# Tuning a nanobody against Melvirus glutaredoxin

The target is glutaredoxin from Melvirus.

Target sequence: MIIYTSITCKPCKELKEQLKGYDVQPEYVTLPNPEVDHAALGIRTVPTMIHGNYFRSGYDNIIGYIQENYEEV

Starting nanobody (numbered sequentially along the chain): QVQLVESGGGLVQTGDSLRLSCAASGRIDDDYVMGWFRQAPGKERELVAAIGLRDGSTYYADFAKGRFTISRDNAKNMLYLRMSSLKPEDTAVYYCAAGGENYVVDDEDGYDYWGQGTQVTVSS

Predicted complex (target, then binder):
Amino acid sequence: MIIYTSITCKPCKELKEQLKGYDVQPEYVTLPNPEVDHAALGIRTVPTMIHGNYFRSGYDNIIGYIQENYEEV
Amino acid sequence: QVQLVESGGGLVQTGDSLRLSCAASGRIDDDYVMGWFRQAPGKERELVAAIGLRDGSTYYADFAKGRFTISRDNAKNMLYLRMSSLKPEDTAVYYCAAGGENYVVDDEDGYDYWGQGTQVTVSS
Repeated sequence: MIIYTSITCKPCKELKEQLKGYDVQPEYVTLPNPEVDHAALGIRTVPTMIHGNYFRSGYDNIIGYIQENYEEV
Repeated sequence: QVQLVESGGGLVQTGDSLRLSCAASGRIDDDYVMGWFRQAPGKERELVAAIGLRDGSTYYADFAKGRFTISRDNAKNMLYLRMSSLKPEDTAVYYCAAGGENYVVDDEDGYDYWGQGTQVTVSS
């Protein structure tokens, strides 16, 4: 699971804190990043989650996905 | 409704310092990002620096790191860009912008408000 963030994104920081309460270990990638063509990935907003074939954009959509697929710790 | 007005541009020499100012009219919420963009003749407009208004987080383009400093005075509703060690390649129109914190910081489409720009010319 990769979660794309931006350094000036408050919802991204809140999401990172919230996900500490779940049994998930996301890789966080800060944008812009010279190694990542975020436009080619279809990423327009942050936070955005990519997990296999699943694409979730926005805090609420990502939390909803996490709550359906992972346990609270 | 927010209006942004840049000032402080001008003609300077290589190695000089310059401070750009952006006055915002109207209220900008704390969940906004403010930034400076620049456009040199014949080039695409590019992000220089940005600051998140909620927590003061900053971003700098590689060419700006170590030479430029973005800052904000919340009480005066002002955004600043202090530029030092200026080079001829810094010659551009500099724009102040404000937009949502949920966009990638260098994505112009995420910025709702733009100033008219101020010219900076750095002679050799």

The structures here, and every effect on binding, come from computation rather than experiment.

## 1. Y103S

Y103, in the nanobody's CDR3, rests against target T45. Y103S appears detrimental to predicted binding. The model cannot place the mutant with confidence, which suggests that serine is too small to replace the ring's packing surface. The starting design remains the parent.

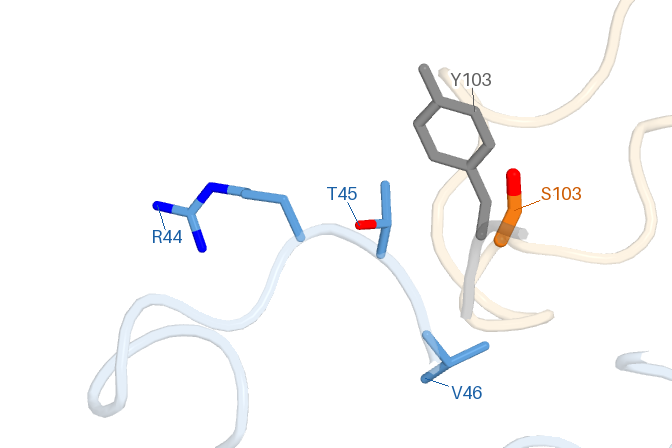
Y103S near target R44, T45 and V46, with the old side chain gray, the new one orange and target residues blue. These views use one predicted model apiece and draw its polar contacts as dashes; the text follows the consensus of the predictions, so the two can differ.

## 2. Y59M

Y59 in CDR2 lies against target I7 and P32. With Y59M, binding drops, per the model, and the change is discarded. No reliable pose emerges. Aromatic rings pair well with proline, and flexible methionine may be a poor substitute for that flat face.

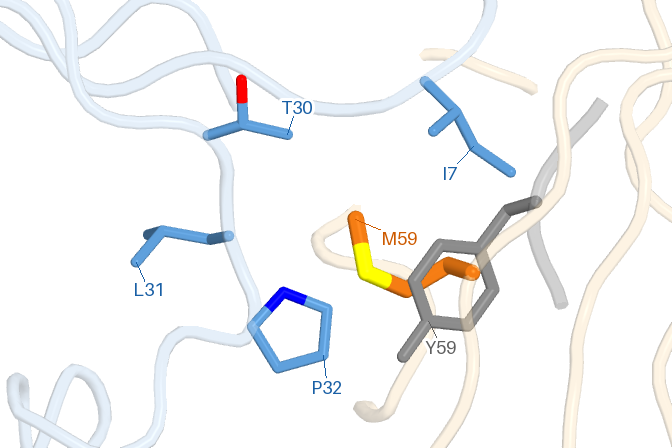
Y59M with target I7, T30, L31 and P32.

## 3. R54S

R54 in CDR2 leans on target K10. R54S on this target is a probable large improvement, and becomes the parent. Serine only grazes K10, while the nanobody's V105 gains a backbone hydrogen bond to target S6. The likely benefit is removing a positive charge from beside a lysine.

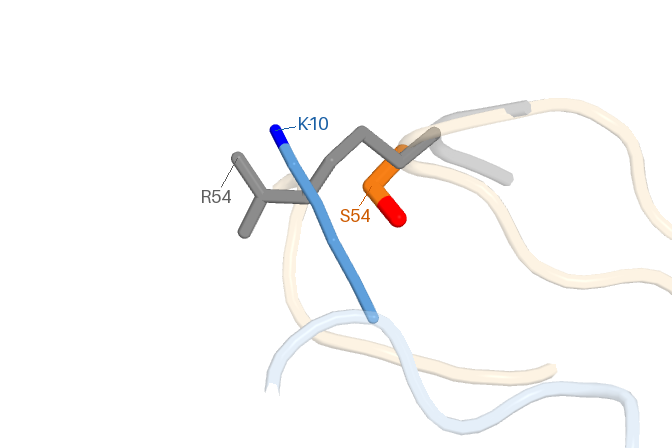
R54S beside target K10.

## 4. E101L

E101 in CDR3 contacts target P11 in the new parent. Per the model, E101L probably impairs recognition severely, so it is dropped. Leucine finds no stable contact, and the interface shifts. Nanobody D31 pairs with target K10 and V104 bonds to the target's R44 backbone, but the hydrogen bonds to target I7 and S6 disappear. An acid may suit this spot near K10 better than a hydrocarbon.

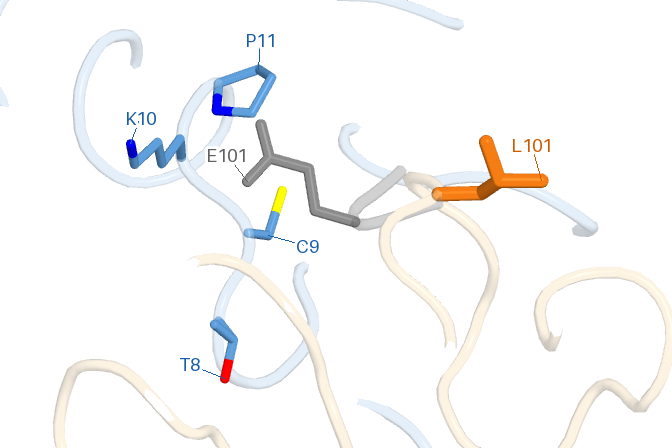
E101L with target T8, C9, K10 and P11.

## 5. E101W

The same glutamate, which touches target P11, now becomes tryptophan. In silico, the E101W mutant's affinity falls far below the parent's, and E101 stays. There is no dependable pose to inspect, but losing the charge while adding a bulky ring is a plausible cause.

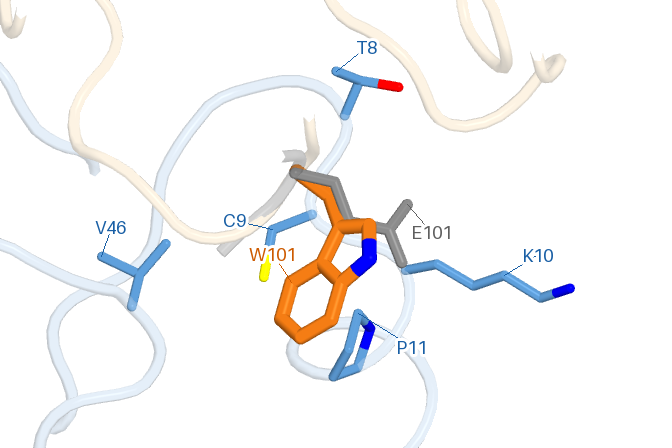
E101W with target T8, C9, K10, P11 and V46.

## 6. V104I

V104 in CDR3 nestles against target L31, P32 and H38. Computed scoring places V104I below the parent, so valine is kept. Isoleucine reaches the same residues, but neighboring V105 loses its hydrogen bond to target S6. The site may already be full, so that extra carbon nudges the loop.

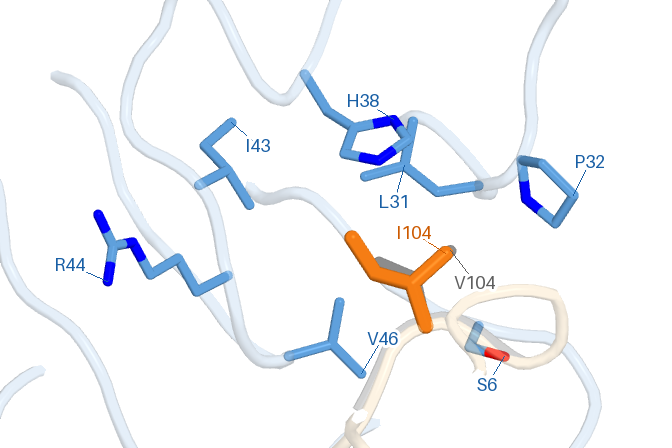
V104I among target S6, L31, P32, H38, I43, R44 and V46.

## 7. V33I + S54R + E101D

V33 in CDR1 contacts target T8, S54 grazes target K10, and E101 touches target P11. V33I + S54R + E101D appears highly detrimental to predicted binding, and the set is rejected.

I33 still meets T8, and D101 touches target C9 and hydrogen-bonds to the K10 backbone. R54 puts positive charge back beside K10, and the nanobody's bond to target S6 is lost. Given mutant 3, arginine is the main suspect, though this combination cannot establish that.

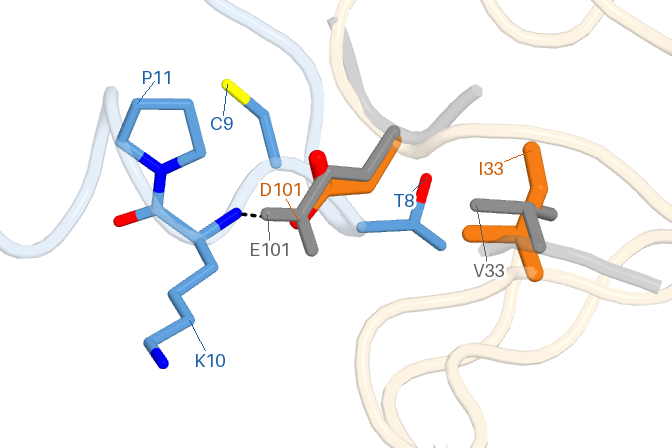
E101D and V33I with target T8, C9, K10 and P11.

## 8. D55H

D55 in CDR2 forms a salt bridge with target K13. Try D55H, and modelled binding drops, leaving the parent in place. Histidine lies against target K10 and K13 without the charge pairing, and the nanobody's hydrogen bonds to target I7 and S6 go too. Simple contact with these lysines seems to be worth less than an opposite charge.

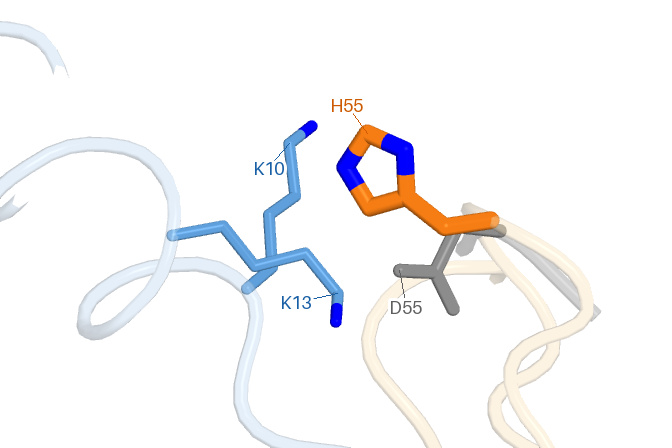
D55H beside target K10 and K13.

## 9. G52F

G52 in CDR2 makes only glancing contact with target T8. G52F is a probable large impairment and is not retained. The ring does reach T8, but nanobody V33 loses that residue, S57 loses its bond to the target's I7 backbone, and E101 leaves target P11. Despite some new CDR3 contacts, phenylalanine looks too large, wedging its neighbors away.

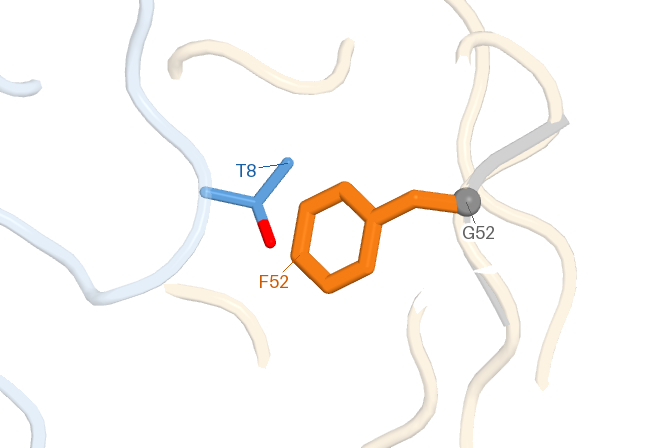
G52F at target T8, with the old binder laid onto the new pose.

## 10. T58W + E101L + D106W

T58 in CDR2 brushes target I7, while E101 and D106 in CDR3 contact target P11 and P32, respectively. Per the model, T58W + E101L + D106W probably weakens recognition greatly, and none is kept. The pose is too uncertain to interpret. E101L was already costly alone, so this says little about either tryptophan.

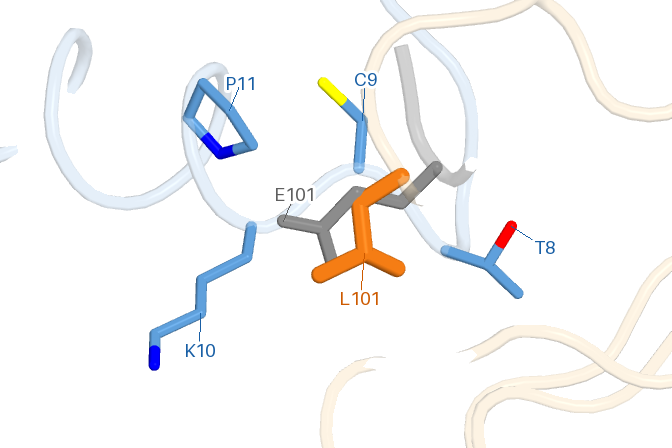
The E101L change with target T8, C9, K10 and P11.

## 11. E101D

Here E101, still against target P11, is shortened by one carbon with no accompanying change. In silico, E101D improves affinity over the parent and is carried forward. Aspartate hydrogen-bonds to the target's K10 backbone and packs against K10 and P11. The shorter acid probably positions its carboxylate better. This also points to the other changes as the trouble in mutant 7.

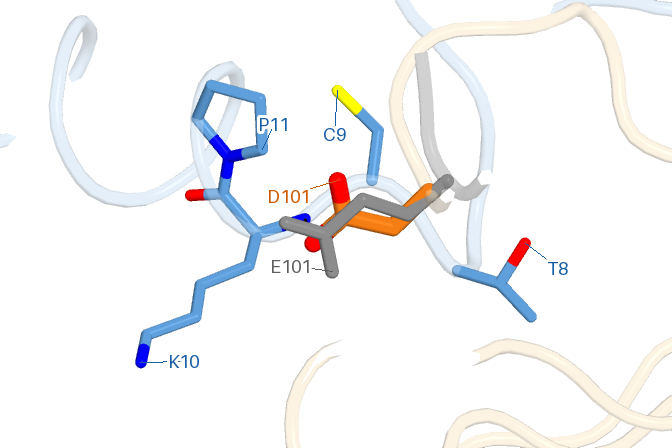
E101D with target T8, C9, K10 and P11.

## 12. G52A + G100P + V105L

G52 skims target T8. In CDR3, G100 has no lasting target contact and V105 makes the backbone hydrogen bond to target S6. Computed scoring puts G52A + G100P + V105L above the parent, and all three are adopted.

A52 now packs against T8, and L105 against target T8 and P32, while P100 makes no stable contact. Nanobody V104 trades target P32 for I43 and a backbone bond with R44, and Y59 leaves target I7. Alanine may fill a gap too small for phenylalanine, and proline may stiffen the loop, but no single change can be credited.

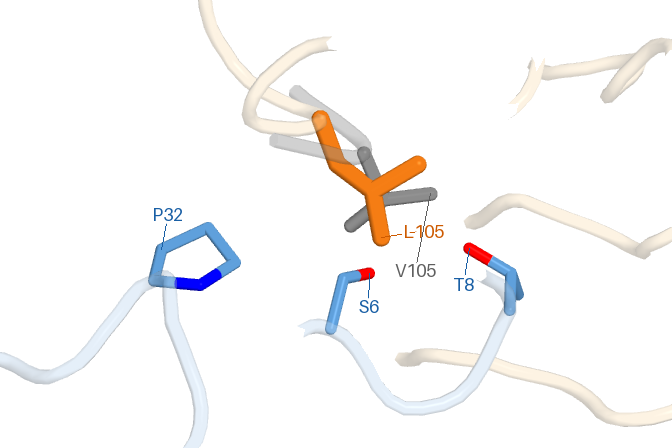
The V105L change with target S6, T8 and P32.

## 13. S57R + D101M + D109N

S57 in CDR2 hydrogen-bonds to target K13 and the I7 backbone. In CDR3, D101 touches target C9 and bonds to the K10 backbone, and D109 forms a salt bridge with target R44. S57R + D101M + D109N appears very harmful to predicted binding, and the parent stands.

R57 keeps the I7 bond but brings like charge near K13. M101 packs against target C9, K10 and P11 without the hydrogen bond, and N109 hardly reaches R44. Each change makes the nanobody more positive opposite basic residues, a likely shared cause.

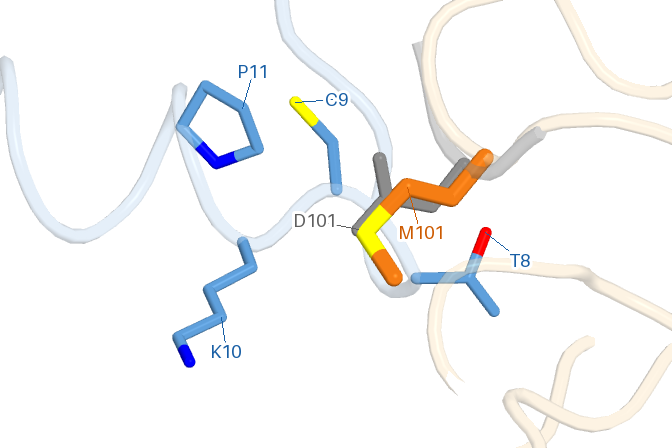
The D101M change with target T8, C9, K10 and P11.

## 14. A52I + G99A + L105I

A52 contacts target T8, L105 contacts target T8 and P32, and G99 in CDR3 has no steady partner on the target. With A52I + G99A + L105I, modelled binding drops sharply, so the set is abandoned. The model gives no trustworthy pose. Crowding at position 52 would echo G52F, but the effects cannot be separated.

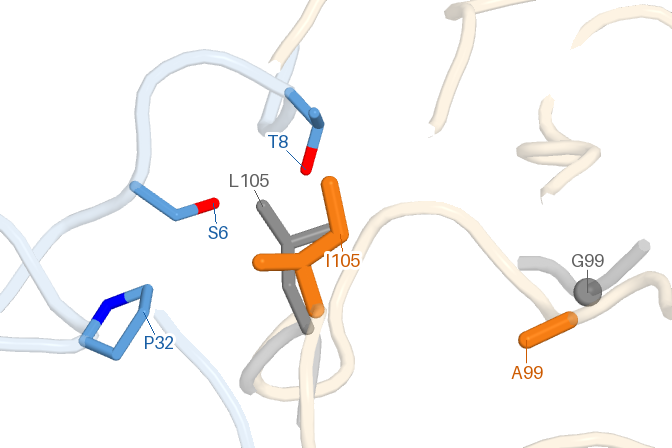
L105I and G99A with target S6, T8 and P32.

## 15. G99I

G99, which makes no stable target contact, now changes alone. G99I is a probable improvement and joins the parent. Isoleucine has no steady target contact either, and nanobody D101, V104 and L105 lose their packing on target C9, I43 and T8, respectively. The contacts do not explain the gain, though an effect on CDR3 shape is possible.

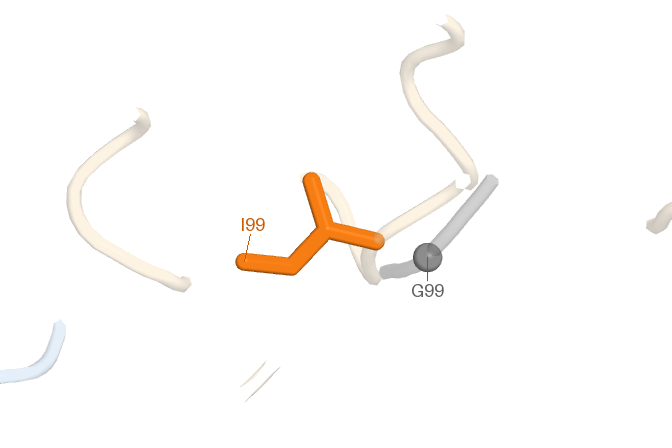
G99I, with no target residue close enough to draw.

## 16. I51H

I51 in CDR2 does not consistently touch the target. Per the model, I51H probably leaves recognition about the same, and the parent is retained. Histidine also stays out of the interface, which would account for the lack of effect.

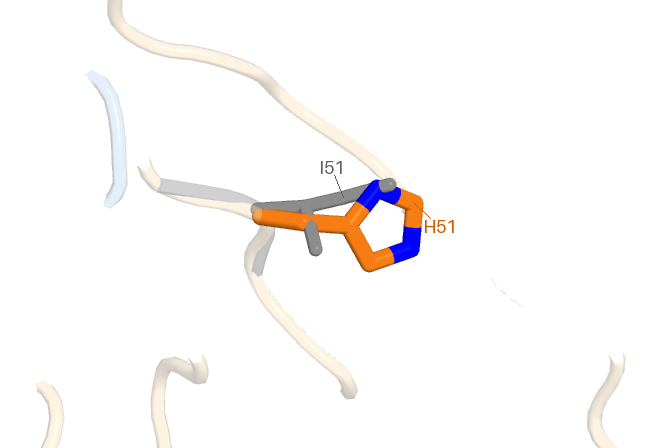
I51H, with no target residue near enough to show.

## The best design and what the target wants

The best design is mutant 15, carrying G52A + R54S + G99I + G100P + D101D's predecessor change E101D + V105L. It has a confidently modelled interface and is predicted to bind far better than the starting nanobody.

Final sequence: QVQLVESGGGLVQTGDSLRLSCAASGRIDDDYVMGWFRQAPGKERELVAAIALSDGSTYYADFAKGRFTISRDNAKNMLYLRMSSLKPEDTAVYYCAAIPDNYVLDDEDGYDYWGQGTQVTVSS

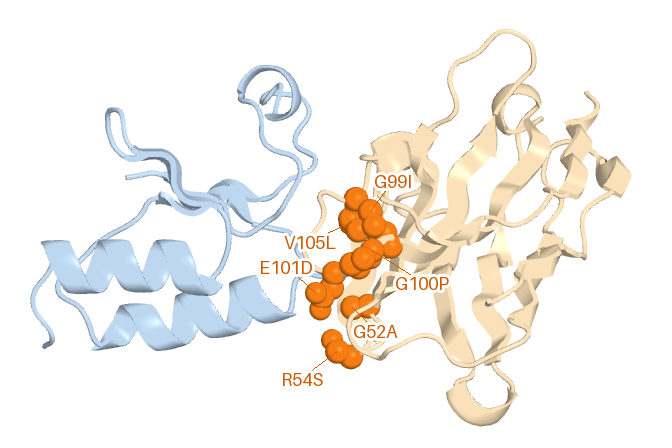
The final complex, with the target pale blue, the binder pale orange and side chains that differ from the start as orange spheres.

The predictions favor acidic or small polar residues opposite the target's basic ones. Near target K10 and K13, that means serine at nanobody position 54, D55 for the salt bridge and S57 for hydrogen bonds. Aspartate is the best residue tried at 101, although it is not among the final model's steady contacts. Target R44 also takes an acid, D109 earlier and D107 in the final model.

Elsewhere, they favor closely fitted packing. Nanobody V33 and A52 meet target T8, while Y59, L105 and D106 gather around target P32, with D106 also hydrogen-bonding to H38. Y103 covers target T45, and V104 fits against target L31, H38 and R44. Backbone hydrogen bonds from nanobody N102 and V104 to target V46 and R44 secure CDR3, which also does well with I99 and P100 away from the contact surface.

The predictions argue against positive charge near the target's lysines, hydrophobic residues at nanobody position 101, large side chains at 52, extra bulk at 104, and giving up the tyrosines at 59 and 103.